# Fitting a nanobody to a helical patch on an ankyrin repeat protein

How can a binder cover greasy side chains on a helical surface while also satisfying the charges beside them? This site mixes tryptophan, leucine and methionine, which prefer to be shielded from water, with glutamates and arginines, which need water or a polar partner.

The target is an ankyrin repeat domain-containing protein from Streptomyces, possibly just one domain of it: MDGGADIHQERNGLTLLHHAIDVEIDGHEQSGEPLHVDVTAYLLARGADPRRRSGGGTGISAEHMALMRGHWLATCLVEEWVRTHTEGEGCL

The starting binder is a nanobody of 121 residues: QVQLVESGGGLVQAGGSLRLSCAASGYTSSILMMGWFRQAPGKEREGVAAMNIRRGSTLYADSVKGRFTISRDKGKNTVYLQMDSLKPEDTATYYCAALVLDSYGEPYMQWGQGTQVTVSS

Predicted structure:
Amino acid sequence: MDGGADIHQERNGLTLLHHAIDVEIDGHEQSGEPLHVDVTAYLLARGADPRRRSGGGTGISAEHMALMRGHWLATCLVEEWVRTHTEGEGCL
Amino acid sequence: QVQLVESGGGLVQAGGSLRLSCAASGYTSSILMMGWFRQAPGKEREGVAAMNIRRGSTLYADSVKGRFTISRDKGKNTVYLQMDSLKPEDTATYYCAALVLDSYGEPYMQWGQGTQVTVSS
């Protein structure tokens, strides 16, 4: 399956999924907005892979960014994605 | 409400080990994740290890994977961070943290007060 170059394209060395996590946690930390995960969830549904490392494989993954930045709601969501893509195959 | 109390920090030589503990009390059934952050002088605070409390699965930052192990005591609301092969770069204040749901189902992060870990060369 071609993973779609557009969903994993990078701007400033980060994928769309990295940027979504960054914006969600920045909004929470800087503005006091409730922590939310809607953009991250949308990108996962569009086929973004949270384990893909940025910078051509030398950077961190979106999964690790969520852990390290403290966006642990996103960490929970990504964990569920990984579980279904590790256990799952054609039966979904 | 949830309260988190850390212990186990201290001074250790490079190559040594320490075990941190974090006891959770209060409304602990609302905890989704527990884990550890650290903040070194002049750096931003970063998450280093986390555990999904229901499933027991774990995730580690690259810088500590293979050296740090998060675990829990099933009979008590305590998580541990076993830190082996310590390096001077691991020197930081370590904070226990939990992702918690409030009574309205809204997620928030609860924090401990922090414990100092100093690794001398």

Residues are numbered sequentially along each chain, not by an antibody convention. All structures here are modelled, and every effect on binding is predicted from them rather than measured.

Initially, binder F37, A50, A97, L99 and M109 gather around target W72. The binder's CDR2 loop offers N52, R55 and S57 to target E79, while framework D62 pairs with target R53. Each mutant makes one replacement in the baseline, the best design so far.

## 1. M33H

Under M33H, interaction with the target is predicted to be strongly disfavoured. In the baseline, M33 in the binder's CDR1 lies against target T75 and C76. The mutant cannot be placed reliably on the target, so its contacts are unknown. A rigid, polar ring may be a poor substitute for methionine's flexible chain.

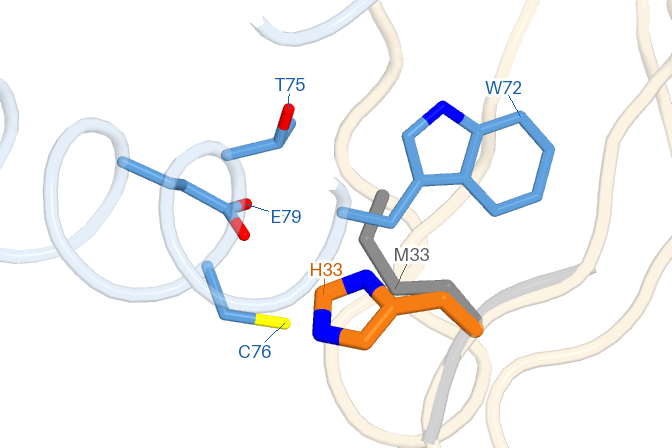
M33H laid onto the baseline pose near W72, T75, C76 and E79, with the old side chain gray, the new one orange and target residues blue. Throughout, dashed lines are the polar contacts of just the one model drawn; the text goes by what most predictions agree on, which may be fewer bonds.

## 2. L99V

L99V presumably makes the binder far inferior to the baseline at binding the target. L99, in CDR3, rests on target W72, and with valine no dependable complex emerges. Valine is also hydrophobic, but it is shorter and branches next to the backbone, which may spoil the fit against the ring.

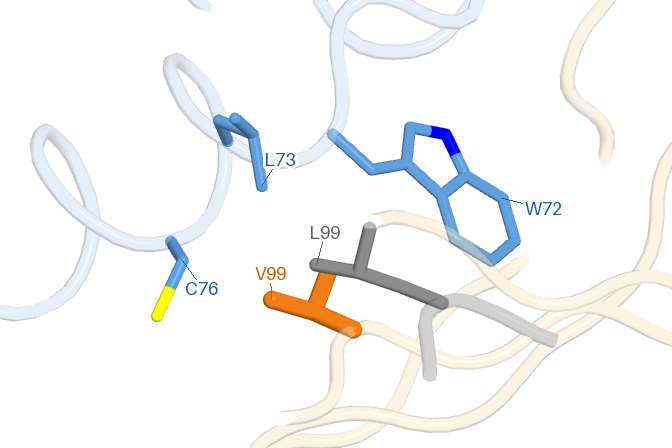
L99V beside target W72, L73 and C76.

## 3. M33S

For this binder, M33S is expected to hinder binding severely. Methionine's packing against target T75 and C76 gives way to an uncertain pose. Serine is unlikely to be too bulky, so insufficient reach is a more plausible problem.

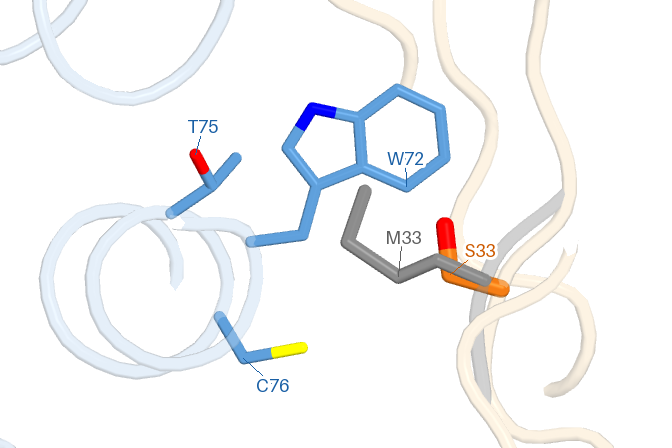
M33S overlaid on the baseline pose, with target W72, T75 and C76.

## 4. S103K

The binder is changed by S103K, with essentially no net effect on predicted binding. Neither serine nor lysine at this CDR3 position keeps a steady contact with the target. A positive charge might seem attractive for a glutamate-rich site, but here it finds no partner, and the baseline stays.

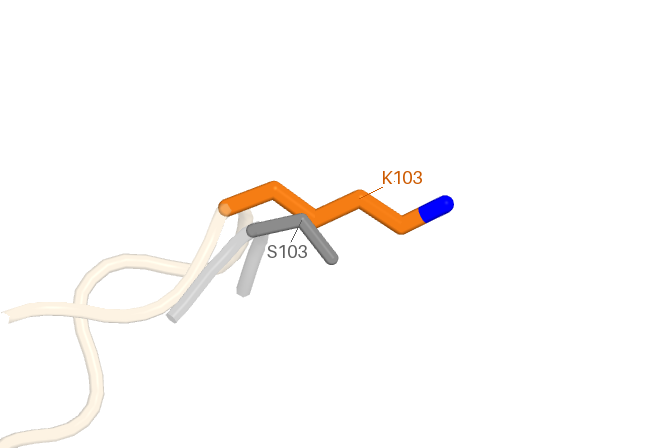
S103K, with no target residue close enough to be drawn.

## 5. M33I

What M33I does is sharply reduce predicted binding. Isoleucine keeps the hydrophobic character with which methionine meets target T75 and C76, yet the mutant has no convincing bound position. Taken with histidine and serine, this suggests that the position needs length and flexibility.

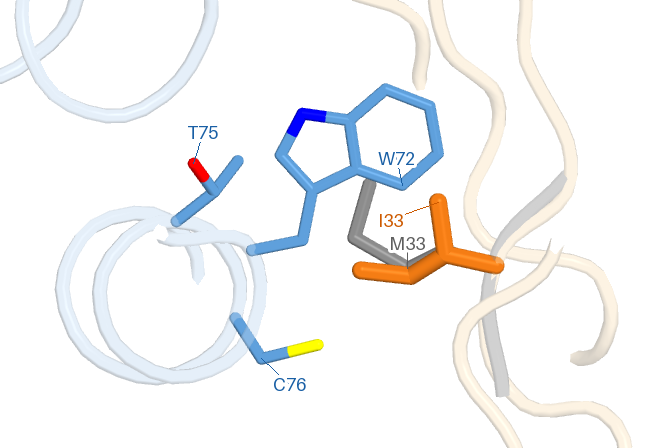
M33I superimposed on the baseline pose next to target W72, T75 and C76.

## 6. L99I

With L99I, binding is predicted to be heavily disfavoured. Leucine leans on target W72, whereas its isomer leaves the docking unresolved. The two have about the same volume, so the likely issue is shape: isoleucine, like valine, branches close to the backbone.

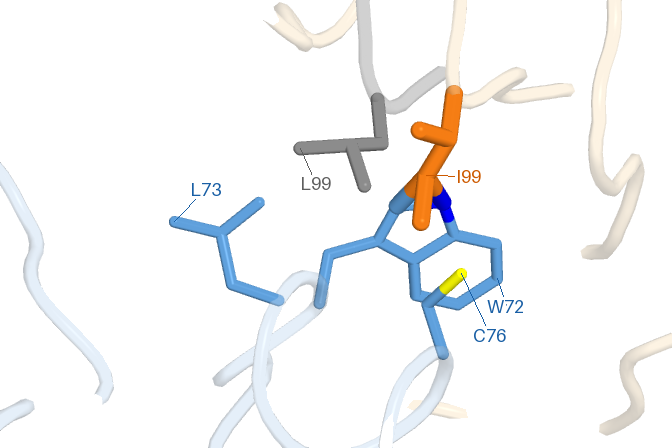
L99I near target W72, L73 and C76.

## 7. A97V

In terms of predicted binding, A97V puts the binder well below the baseline. Both alanine and valine at this CDR3 position touch target W72, but the mutant loses the hydrogen bond from the backbone of binder Y60 to target H64. The extra methyl groups may crowd the tryptophan and shift the binder, although the contacts alone do not explain so large a drop.

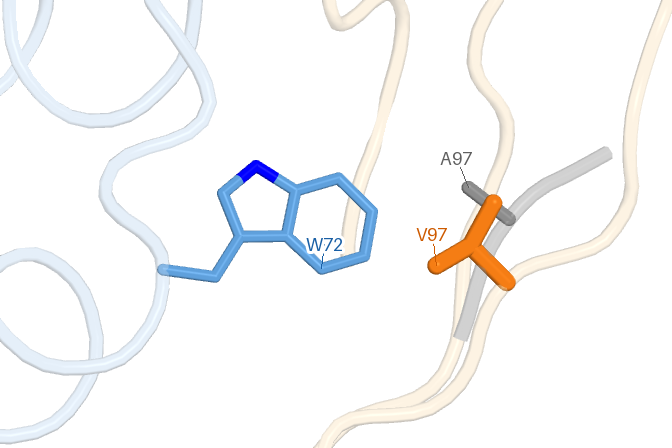
A97V next to target W72.

## 8. A98G

A98G appears binding-neutral in the model. Alanine at this CDR3 position only grazes target W72, and glycine does the same. The methyl group seems to contribute little, in contrast to the sensitive side chains on either side of it. The baseline keeps A98.

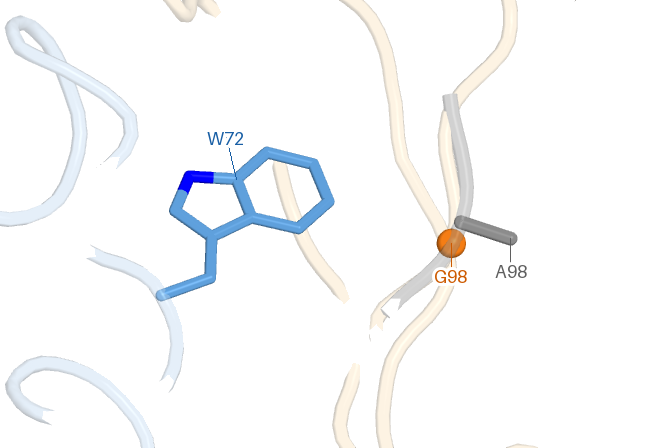
A98G and target W72.

## 9. M33R

The binder is changed by M33R, and what follows is a predicted enhancement of binding. Arginine retains methionine's packing on target T75 and C76 and also reaches W72. It adds a hydrogen bond to T75 and a salt bridge with E79.

This fits the earlier replacements at position 33. Like methionine, arginine has a long, flexible stem that can lie along the helix, which histidine, serine and isoleucine lack. Its charged tip then meets an acidic partner, probably accounting for much of the gain. The mutant becomes the baseline, and R33 is carried forward.

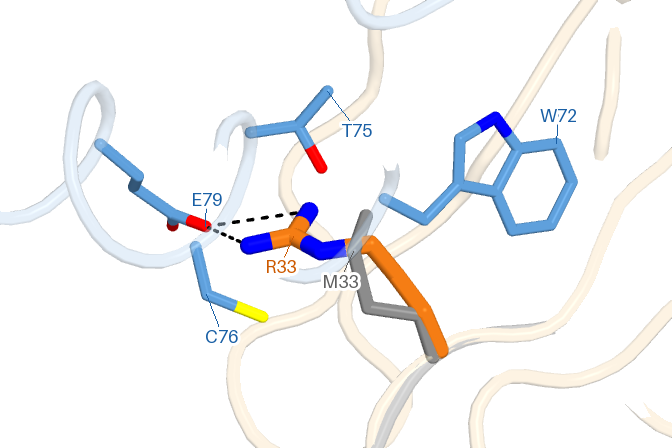
M33R among target W72, T75, C76 and E79.

## 10. N52S

N52S leaves predicted binding about as it was. Asparagine in the binder's CDR2 hydrogen-bonds to target E79 and presses against it, while the shorter serine scarcely reaches it. Binder R55 now packs on E79, which may compensate, and R33 may also make the lost bond easier to spare. The baseline retains N52.

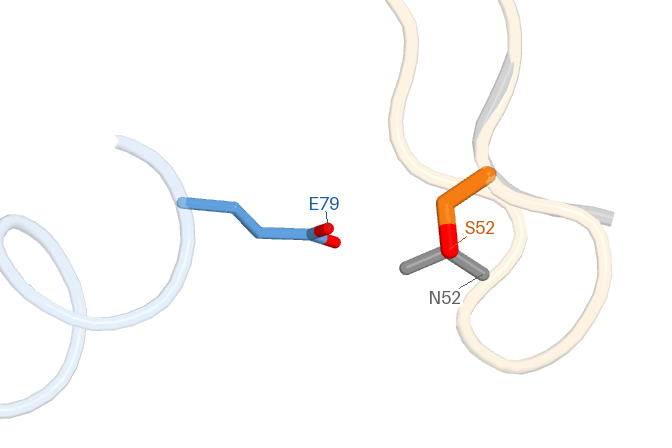
N52S beside target E79.

## 11. V100I

Under V100I, interaction with the target is expected to be largely unaffected. Neither side chain at this CDR3 position holds a persistent target contact, so the added carbon has little to work with. Neighbouring binder L99, which in the current baseline also touches target L73, loses that contact at no evident cost. The replacement is not kept.

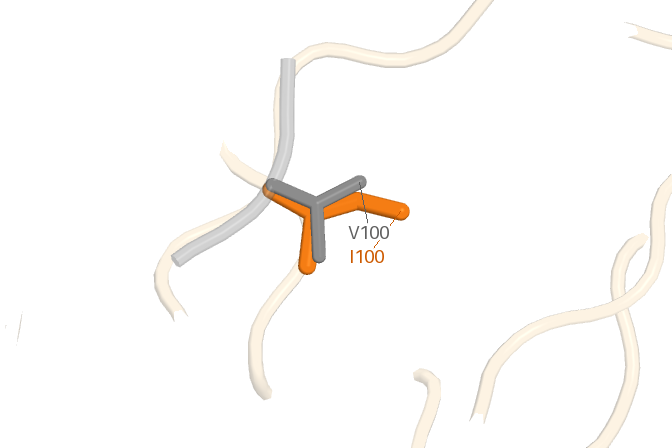
V100I, with no target residue within drawing range.

## 12. A50V

A50V presumably leaves the binder much inferior to the baseline in affinity. A50, in CDR2, sits against target W72, and the valine mutant yields no trustworthy pose. As at position 97, the space beside the tryptophan seems to suit a methyl group and to exclude a branched chain.

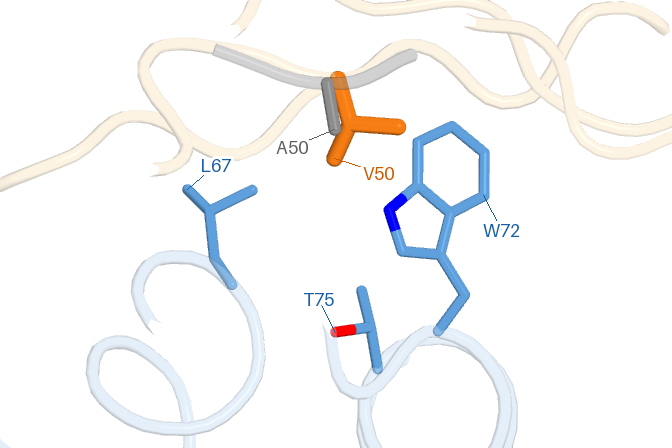
A50V with target L67, W72 and T75.

## 13. M109L

For this binder, M109L is computed to be roughly neutral for binding. Leucine preserves this CDR3 position's packing on target W72 and adds G70, while binder L99 loses touch with target L73. The gain and loss may cancel. This side of the tryptophan appears more forgiving of shape, but the baseline keeps M109.

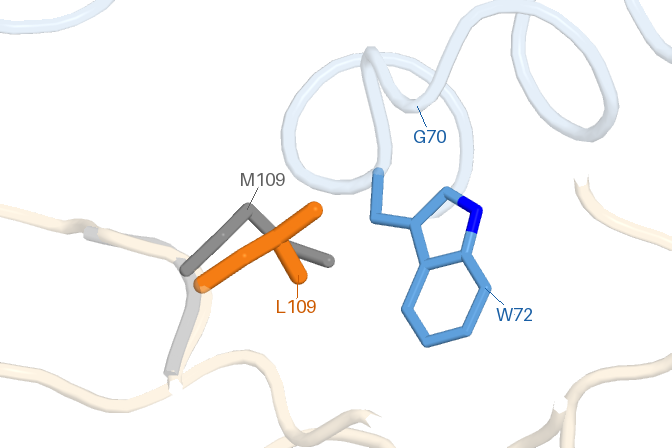
M109L near target G70 and W72.

## 14. L59F

L59F brings a large predicted impairment of binding. In the baseline, this CDR2 leucine lies against target E63 and L67. With phenylalanine, the model finds no reliable arrangement of the two proteins. The broad, rigid ring may not fit where leucine meets the helix.

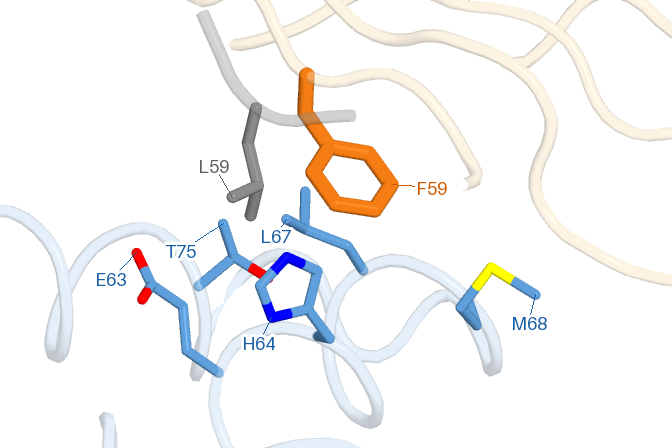
L59F alongside target E63, H64, L67, M68 and T75.

## 15. L99P

What L99P does is greatly reduce expected binding. The baseline leucine spans target W72 and L73, whereas the proline mutant has no well-defined pose. Proline shortens the side chain, constrains the backbone and removes its amide hydrogen. Together with valine and isoleucine, it suggests that leucine's particular reach and shape matter here.

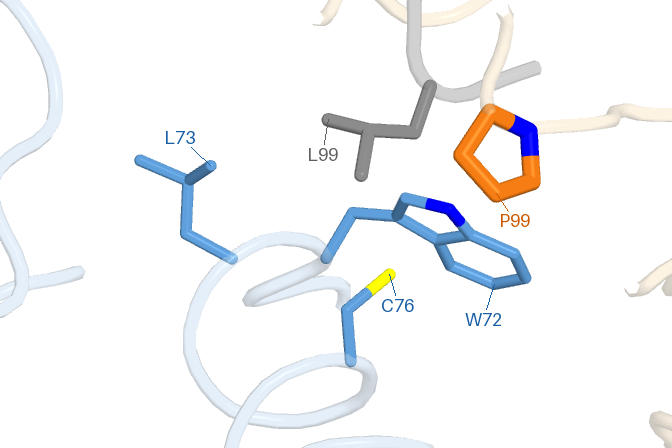
L99P close to target W72, L73 and C76.

## 16. P107Y

Under P107Y, interaction with the target is predicted to be favoured. Tyrosine keeps the packing that this CDR3 proline had on target L73 and adds a backbone-to-backbone hydrogen bond with target L35. Elsewhere, binder E106 comes to rest on target P34, and binder F37 on target R69.

The new bond involves the main chain, so the gain may owe as much to removing proline as to adding tyrosine. The loop regains an amide hydrogen and some freedom, which could help it meet the target's loop. This one replacement cannot separate those effects. The mutant becomes the baseline.

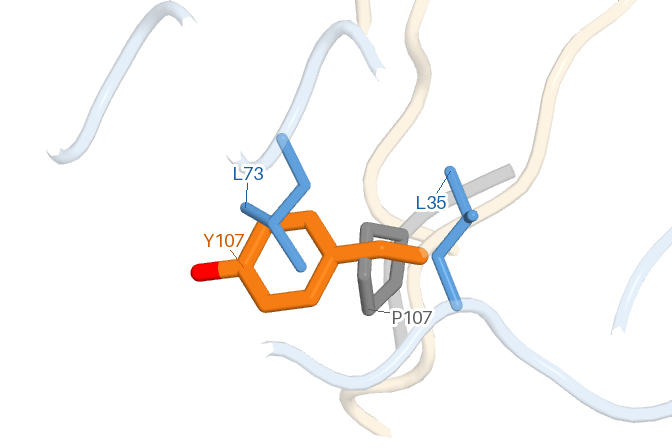
P107Y with target L35 and L73.

## What this target wants from a binder

The best design overall combines M33R and P107Y: QVQLVESGGGLVQAGGSLRLSCAASGYTSSILRMGWFRQAPGKEREGVAAMNIRRGSTLYADSVKGRFTISRDKGKNTVYLQMDSLKPEDTATYYCAALVLDSYGEYYMQWGQGTQVTVSS

It is predicted to bind better than the starting nanobody, with moderate confidence in the modelled interface.

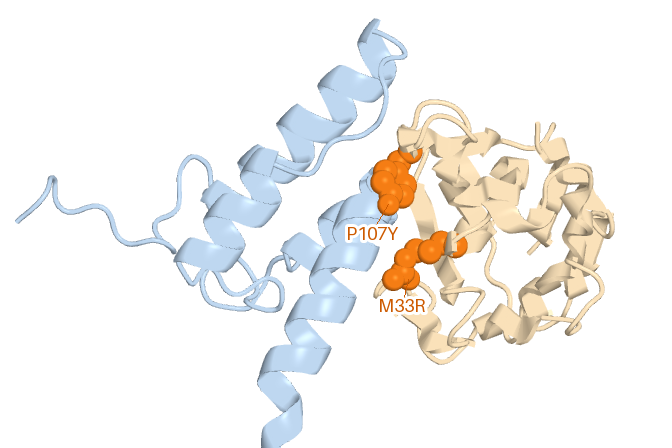
The whole final complex, with the target pale blue, the binder pale orange and the side chains changed from the start as orange spheres.

The predictions favor a closely fitted hydrophobic cradle for target W72: small alanines at binder positions 50 and 97, leucine at 99, and methionine or leucine at 109. They also favor leucine over phenylalanine at 59, against target E63, L67 and T75.

Beside that cradle, they favor a long, flexible side chain at binder 33, with arginine the best tried, packing along the helix and pairing with target E79. At 107 they prefer tyrosine to proline, with the side chain on target L73 and the backbone bonded to L35.

Binder F37, G47, R55, S57, A61 and D62 also contact the target, including salt bridges from R55 to E80 and D62 to R53, but their importance is untested. The replacements tried at 52, 98, 100 and 103 make little predicted difference.

The models argue against extra bulk at 50, 59 and 97, shorter or stiffer side chains at 33, and valine, isoleucine or proline at 99. On this surface, even a chemically conservative replacement can carry a large predicted cost.